Researcher: The target is heat shock protein 15 from Betaproteobacteria: MDTTRIDKWCWAARFFKTRSLATDAIDRGRVRLNGETTKPSHNVRAGDTLKIDNGSTQWEVLVTGIADKRGSAAIAATLYSETEDSVLKREAEAERHRLFREPSSDIKGRPTKRDRRLLDRSSS

The starting binder is a nanobody, numbered sequentially rather than by an antibody scheme: QLQLVESGGGLVQAGGSLRLSCTASGSALYQGWFRQGPGKEREFVAVINVDGGRTYYVDSVKGRFTISRDNAKNTLYLQMNSLKSEDTAVYYCAALSPSDPYVWYWGKGTRVTVSS

Backbone model:
Amino acid sequence: MDTTRIDKWCWAARFFKTRSLATDAIDRGRVRLNGETTKPSHNVRAGDTLKIDNGSTQWEVLVTGIADKRGSAAIAATLYSETEDSVLKREAEAERHRLFREPSSDIKGRPTKRDRRLLDRSSS
Amino acid sequence: QLQLVESGGGLVQAGGSLRLSCTASGSALYQGWFRQGPGKEREFVAVINVDGGRTYYVDSVKGRFTISRDNAKNTLYLQMNSLKSEDTAVYYCAALSPSDPYVWYWGKGTRVTVSS
């Protein structure tokens, strides 16, 4: 298999949970192929570069494999090589999300006296 | 601006080996090899992530071809073992530049002919 549609590929590589989500993202210009926006039906091949905004993070990848079916996460990871800069950006963003989850912001209802003490210490 | 010079192509019998070399005049994010067989489009063969050293291969060459770099010489290699007639092609060294990461830079190619 030498090529497949970019919407199938993005779904097979697990950048989007469904094909419809991949199609919609491509139509909205959230996926760039070789530096340019594209159509969901456009073909991709190994050696192409992609920039993918999946709604939560951005990915910069080199296509290294082609598939038109969605397999396991391990199989999906064989379809691309992510740039080192892309990995670092995603890991930094994930760490920021963990740090932003303060106990008082996640607690339903009003904080207790004990919760205020923990919050005061962490906010210094 | 990035310049790539391949060498090492030639005529070899099936089952034989060749080692291709490529020197580069600048830095790259990825370096790799593509090939174009008679009457075919240029196809991906192998790539190495320059910073991390990770390698990727097309299925038809896995276990037979090995991509590597000599960082001191800024030289990319492709060791090709167990060659088949289907491997007959012009082999191109290629690189993705940090300054233009969406455009491959190409060498002029080196011919590999595998006779049966």

Where does it sit?

Modeller: Across several strands and their adjoining loops. Binder Tyr30, Val47 and Trp104 gather around target Leu62, while binder Tyr30 and Tyr56 hydrogen-bond to target Ser81. Binder Phe34 and Phe44 cover target Gly47 and Ala46, and binder Glu41 forms a salt bridge with target Arg45. All structures and binding effects here are computed predictions, not laboratory measurements.

Researcher: I only have budget for binder substitutions predicted to improve binding. Does Tyr30→His qualify?

Modeller: It doesn't; predicted binding drops sharply. Tyr30 lies against target Leu62, Ser81 and Thr83, hydrogen-bonding to Ser81 and the backbone of Ser81 and Glu82. The variant has no reliable placement, perhaps because this design depends on those bonds.

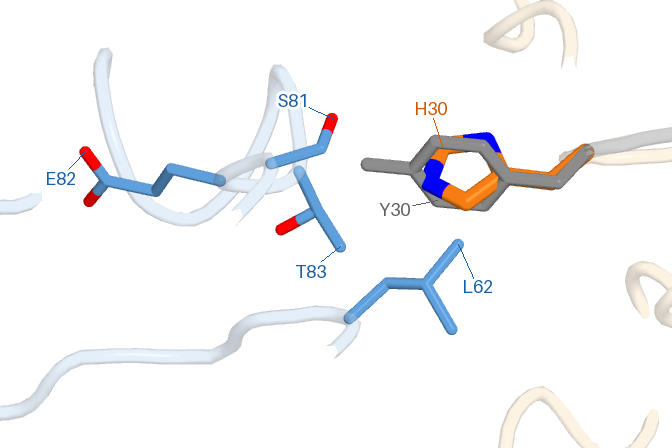
Tyr30→His on the earlier pose, with the old side chain gray, the new one orange, and target Leu62, Ser81, Glu82 and Thr83 blue. Each close-up shows one of several predicted models, with close polar atoms joined by dashes; the text follows the consensus of the predictions, so the two can differ.

Researcher: Is the Gly52→Asn variant a weaker or stronger partner?

Modeller: Stronger, by prediction, making it the best design so far. Asparagine adds a polar side chain and restricts the backbone, but both residues only graze target Glu84, so the contacts don't explain the gain.

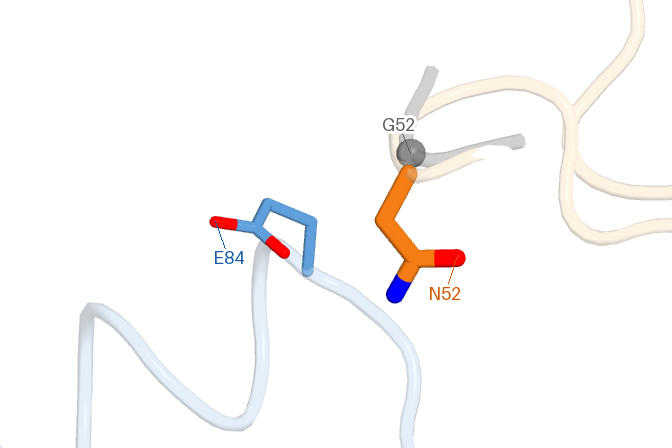
Gly52→Asn beside target Glu84.

Researcher: With Asn52 carried forward, is Val47→Tyr expected to enhance or reduce affinity?

Modeller: It is expected to reduce it greatly. Val47 rests against target Leu62, and with tyrosine no dependable complex emerges. The large ring probably overfills a space suited to a small hydrophobic group.

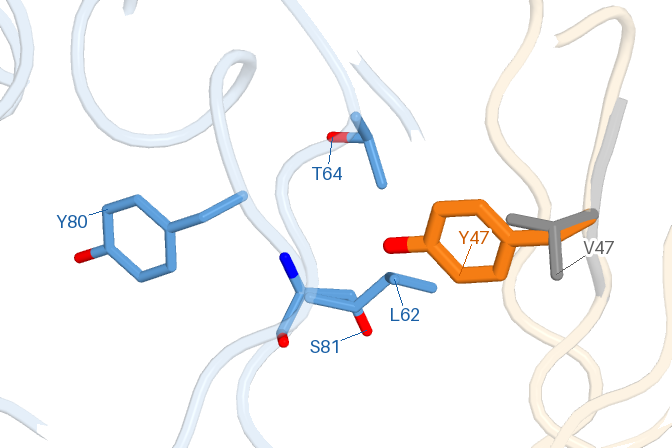
Val47→Tyr on the earlier pose, with target Leu62, Thr64, Tyr80 and Ser81.

Researcher: Characterise the binding outcome of Tyr56→Arg.

Modeller: Severely impaired predicted binding. Tyr56 covers target Thr64 and Ser81 and hydrogen-bonds to the serine. Arginine leaves the pose uncertain, suggesting that a flexible, charged chain replaces that flat surface poorly.

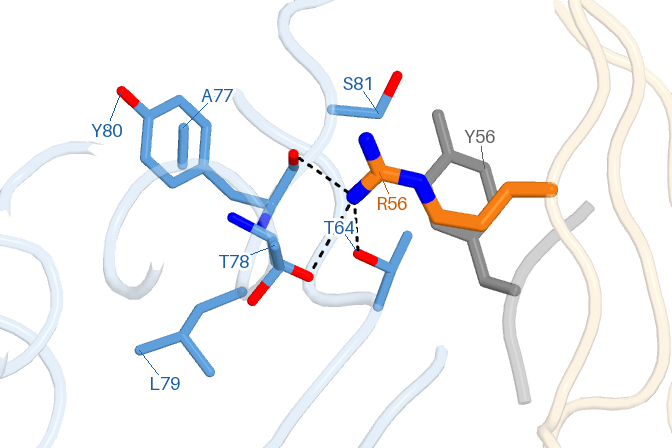
Tyr56→Arg near target Thr64, Tyr80 and Ser81.

Researcher: Does Tyr30→Thr with Asp51→Lys and Tyr102→Asn earn a place in my budget?

Modeller: No; modelled binding falls steeply, with no trustworthy pose. Beforehand, Tyr30 meets target Leu62 and Ser81, Asp51 meets target Glu84, and Tyr102 meets target Asn34 and Gly35. Removing two rings may cost packing, but the trial isolates no substitution.

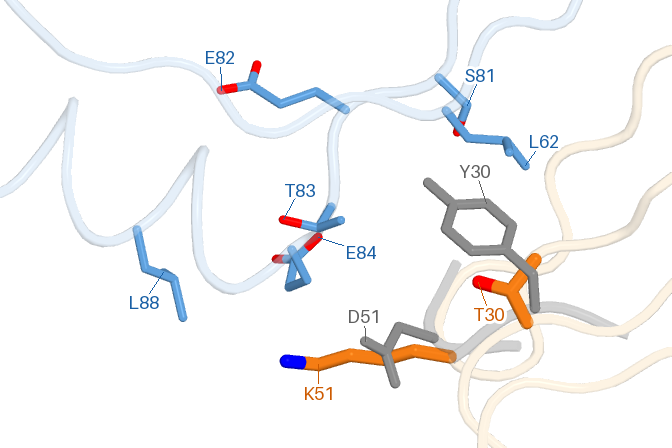
Tyr30→Thr and Asp51→Lys on the earlier pose, with target Leu62, Ser81 and Glu84.

Researcher: Does Tyr30→Glu make a weaker or stronger partner?

Modeller: Much weaker, the prediction says. Tyrosine's contacts with target Leu62 and Ser81 give way to an unresolved placement. A negative charge plausibly fits badly beside that leucine and target Glu82.

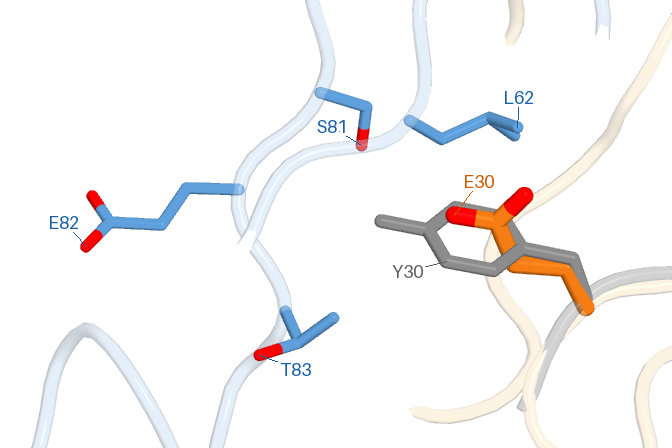
Tyr30→Glu on the earlier pose, with target Leu62, Ser81 and Glu82.

Researcher: Is Trp104→Ile expected to be affinity-enhancing or affinity-reducing?

Modeller: Expected to be strongly reducing. Trp104 leans on target Leu62 and hydrogen-bonds to the backbone of target Gly47. The variant finds no convincing fit, possibly because isoleucine offers neither the broad ring nor its hydrogen-bond donor.

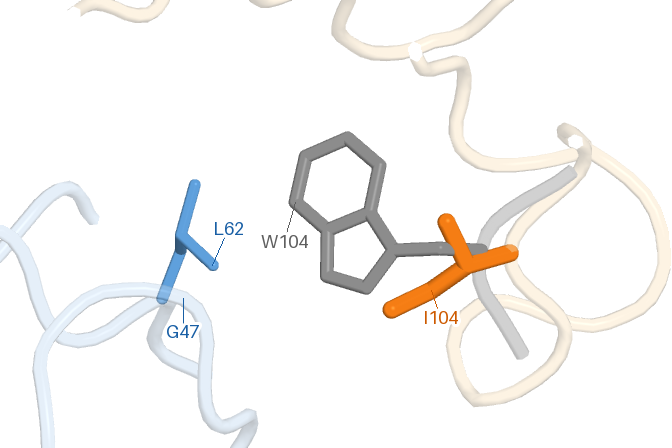
Trp104→Ile on the earlier pose, with target Gly47 and Leu62.

Researcher: Characterise the outcome of Asn52→Tyr.

Modeller: Heavily impaired binding in the model. Asn52 only brushes target Glu84, yet tyrosine leaves the binder without a clear position. Lost contacts hardly explain that; the ring may simply be too bulky.

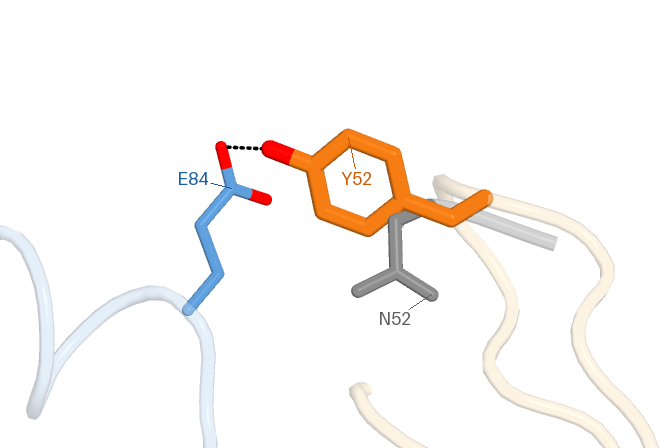
Asn52→Tyr beside target Glu84.

Researcher: Does Leu96→Met qualify as an improvement?

Modeller: It doesn't; computed binding goes far down. Leu96 lightly touches target Thr49 and Leu62, and the methionine variant cannot be placed reliably. Both are hydrophobic, so leucine's compact, branched shape may matter.

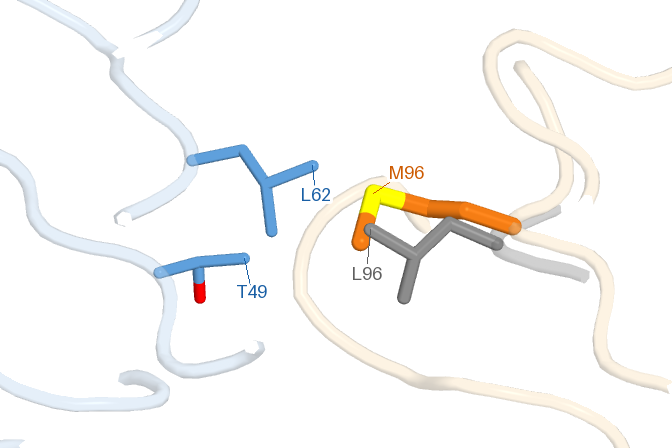
Leu96→Met near target Thr49 and Leu62.

Researcher: Do Tyr56→Lys, Pro101→Leu and Tyr102→Asn together give a weaker or stronger partner?

Modeller: A far weaker one is predicted. Originally, Tyr56 contacts target Thr64 and Ser81, Pro101 skims target Thr49, and Tyr102 contacts target Asn34 and Gly35. No credible pose remains; lost aromatic packing or a looser loop could contribute.

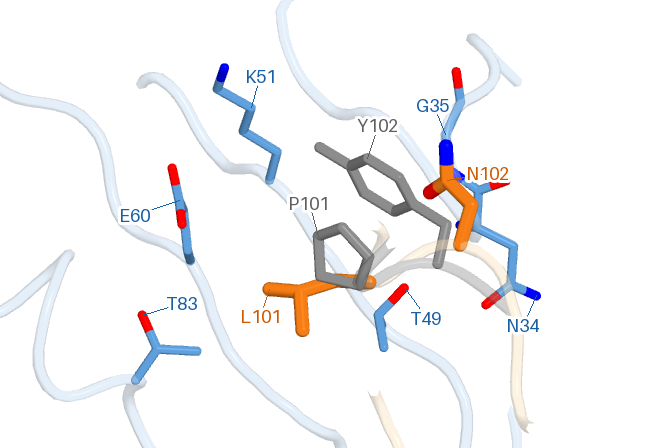
Tyr102→Asn and Pro101→Leu on the earlier pose, with target Asn34, Gly35 and Thr49.

Researcher: On the Asn52 design, is Tyr30→His expected to enhance or reduce affinity?

Modeller: It is expected to enhance it, giving the best design so far. His30 keeps tyrosine's packing against target Leu62 and Ser81 and its bond to the serine side chain, loses the backbone bond, and adds target Thr83. Binder Asn49 gains hydrogen bonds to target Ser81 and the Glu82 backbone, and binder Leu96 settles against target Thr49, although binder Tyr56 loses its bond to Ser81.

The smaller ring may let its neighbours engage. Only Asn52 distinguishes this variant from the first trial's, so the substitution's effect appears to depend on its background.

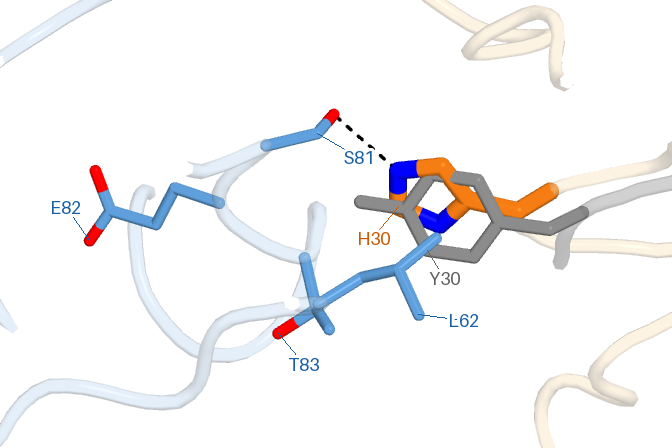
Tyr30→His with target Leu62, Ser81, Glu82 and Thr83.

Researcher: With His30 kept, characterise the outcome of Leu96→Ile.

Modeller: Essentially unchanged predicted binding, so leucine stays. Isoleucine touches target Thr49 and Leu62 more lightly, and binder Tyr102 loses contact with target Gly35. A branched side chain of equal size seems tolerated.

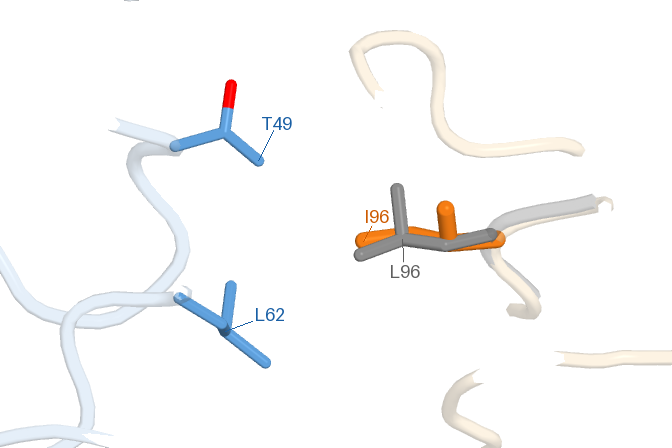
Leu96→Ile near target Thr49 and Leu62.

Researcher: Is His30→Lys with Gln31→Met and Asp51→Arg worth my budget?

Modeller: No; predicted binding plunges. His30 engages target Leu62, Ser81 and Thr83, Gln31 has no lasting contact, and Asp51 sits against the like-charged target Glu84. Arginine might relieve that repulsion, but the combination has no settled pose, and the individual effects can't be separated.

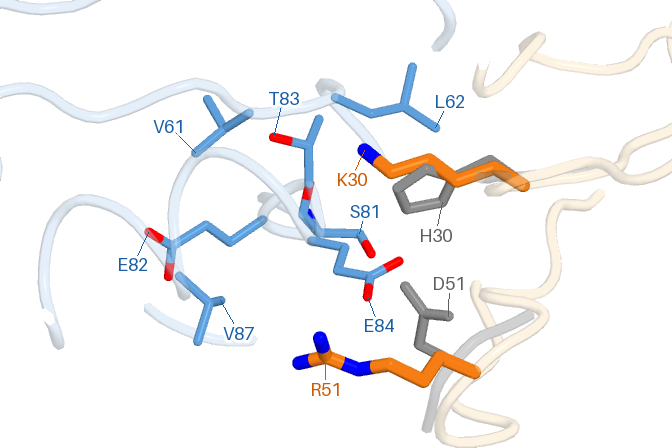
His30→Lys and Asp51→Arg on the earlier pose, with target Leu62, Ser81 and Glu84.

Researcher: Is the variant with Ala28→Val, Tyr102→Phe and Val103→Tyr weaker or stronger?

Modeller: Stronger, as modelled, and all three enter the best design so far. Tyr102 contacts target Asn34, Gly35 and Lys51, whereas Phe102 lies on target Thr49, Leu50, Lys51 and Glu60, with a backbone hydrogen bond to Thr49. Tyr103 reaches target Asn34, where valine has no consistent partner. Neither residue at binder position 28 makes steady contact. Dropping the hydroxyl may let the ring settle onto the strands while Tyr103 covers the loop, but no single substitution can be credited.

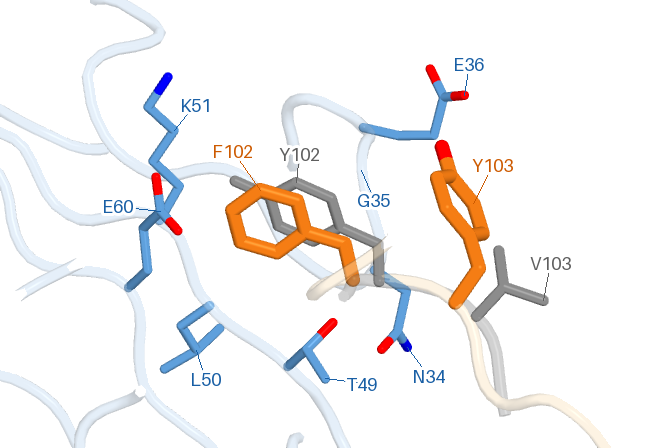
Tyr102→Phe and Val103→Tyr with target Asn34, Thr49, Leu50, Lys51 and Glu60.

Researcher: Are Pro98→Asn, Tyr103→Gln and Trp104→Leu together expected to raise or lower affinity?

Modeller: They are expected to lower it drastically. Pro98 has no steady contact, but Tyr103 meets target Asn34, and Trp104 holds target Gly47 and Leu62. The placement becomes doubtful, plausibly through losing both rings.

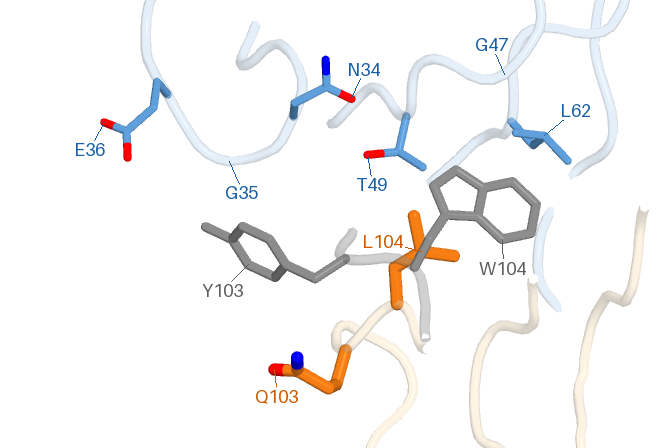
Trp104→Leu and Tyr103→Gln on the earlier pose, with target Asn34, Gly47 and Leu62.

Researcher: Characterise Asn49→Thr with Tyr56→His and Phe102→Pro.

Modeller: Greatly impaired computed binding, in a different pose. Binder position 49 loses its hydrogen bonds to target Ser81 and Glu82. Position 56 leaves target Thr64 and Ser81 and merely grazes target Met1 and Ala46, while position 102 trades its strand contacts for target Ala77. Disturbing three anchors together probably dislodges the binder.

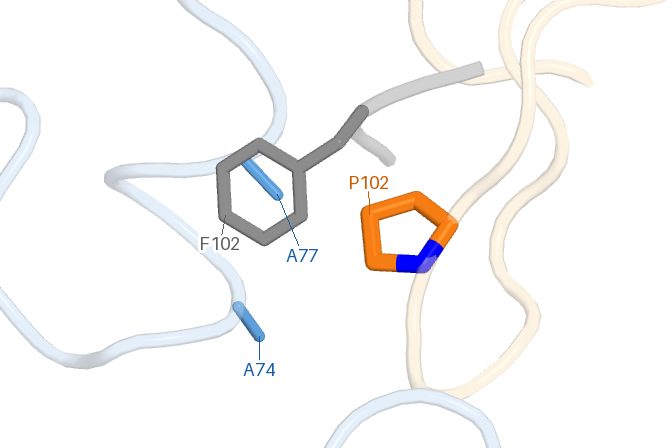
Phe102→Pro with the old binder laid onto the new pose, near target Ala74 and Ala77.

Researcher: Does Tyr56→Glu with Pro98→Leu and Trp104→Ile qualify for the budget?

Modeller: It doesn't; expected binding falls a long way, with no reliable complex. Pro98 lacks a steady partner, but Tyr56 covers target Thr64 and Ser81, and Trp104 engages target Gly47 and Leu62. Trp104→Ile is damaging alone in an earlier trial, so it may be enough here.

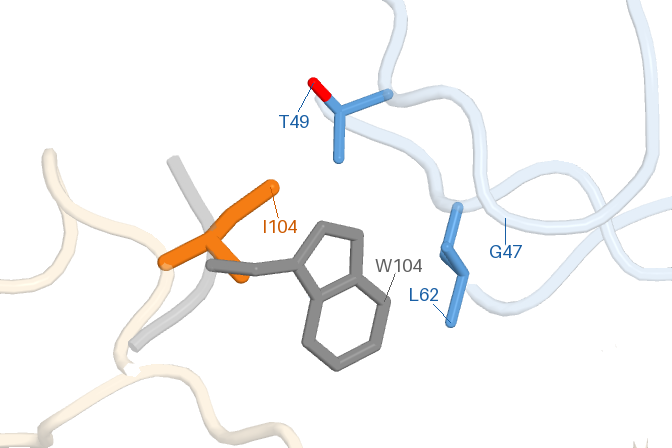
Trp104→Ile on the earlier pose, with target Gly47, Thr49 and Leu62.

Researcher: Is the Leu96→Phe variant a weaker or stronger partner?

Modeller: Far weaker, by prediction. Leu96 fits against target Thr49, whereas phenylalanine yields no clear pose. Given the methionine and isoleucine results, this space seems to suit compact, branched side chains.

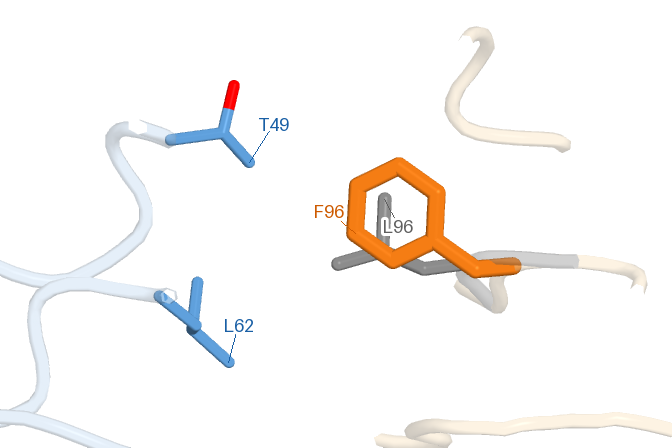
Leu96→Phe on the earlier pose, with target Thr49 and Leu62.

Researcher: Which design is best overall?

Modeller: The one carrying Ala28→Val, Tyr30→His, Gly52→Asn, Tyr102→Phe and Val103→Tyr. It has a confidently modelled interface and is predicted to bind far better than the start: QLQLVESGGGLVQAGGSLRLSCTASGSVLHQGWFRQGPGKEREFVAVINVDNGRTYYVDSVKGRFTISRDNAKNTLYLQMNSLKSEDTAVYYCAALSPSDPFYWYWGKGTRVTVSS

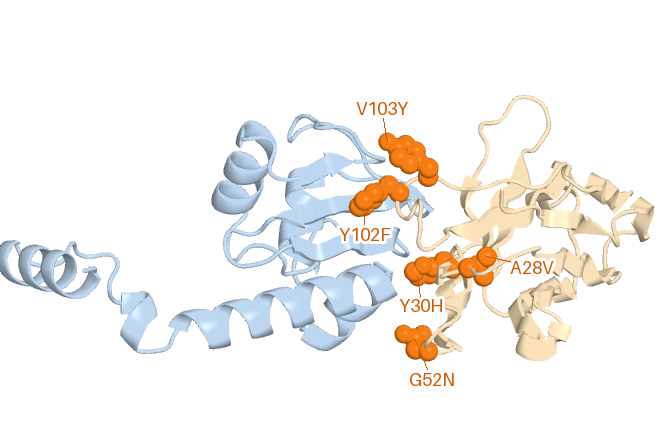
The final complex, target pale blue and binder pale orange, with side chains that differ from the start as orange spheres.

Researcher: What does this target want from a binder?

Modeller: The predictions favor closely fitted hydrophobic packing around target Leu62 and Thr49: a small Val47, leucine or isoleucine at 96, and Trp104, which also bonds to the target backbone. Around target Ser81, they favor the binder's Tyr56 ring and hydrogen bonds from Asn49 and His30, the histidine only with Asn52 present. Binder Phe102 and Tyr103, introduced together with Val28, extend aromatic cover across the strands and target Asn34. Binder Phe34, Glu41 and Phe44 hold the target's Arg45 to Gly47 stretch, though no trial tests them.

In the binder, the predictions argue against charge at 30 or 56, bulky rings at 47, 52 or 96, methionine at 96, and smaller aliphatic side chains at 104.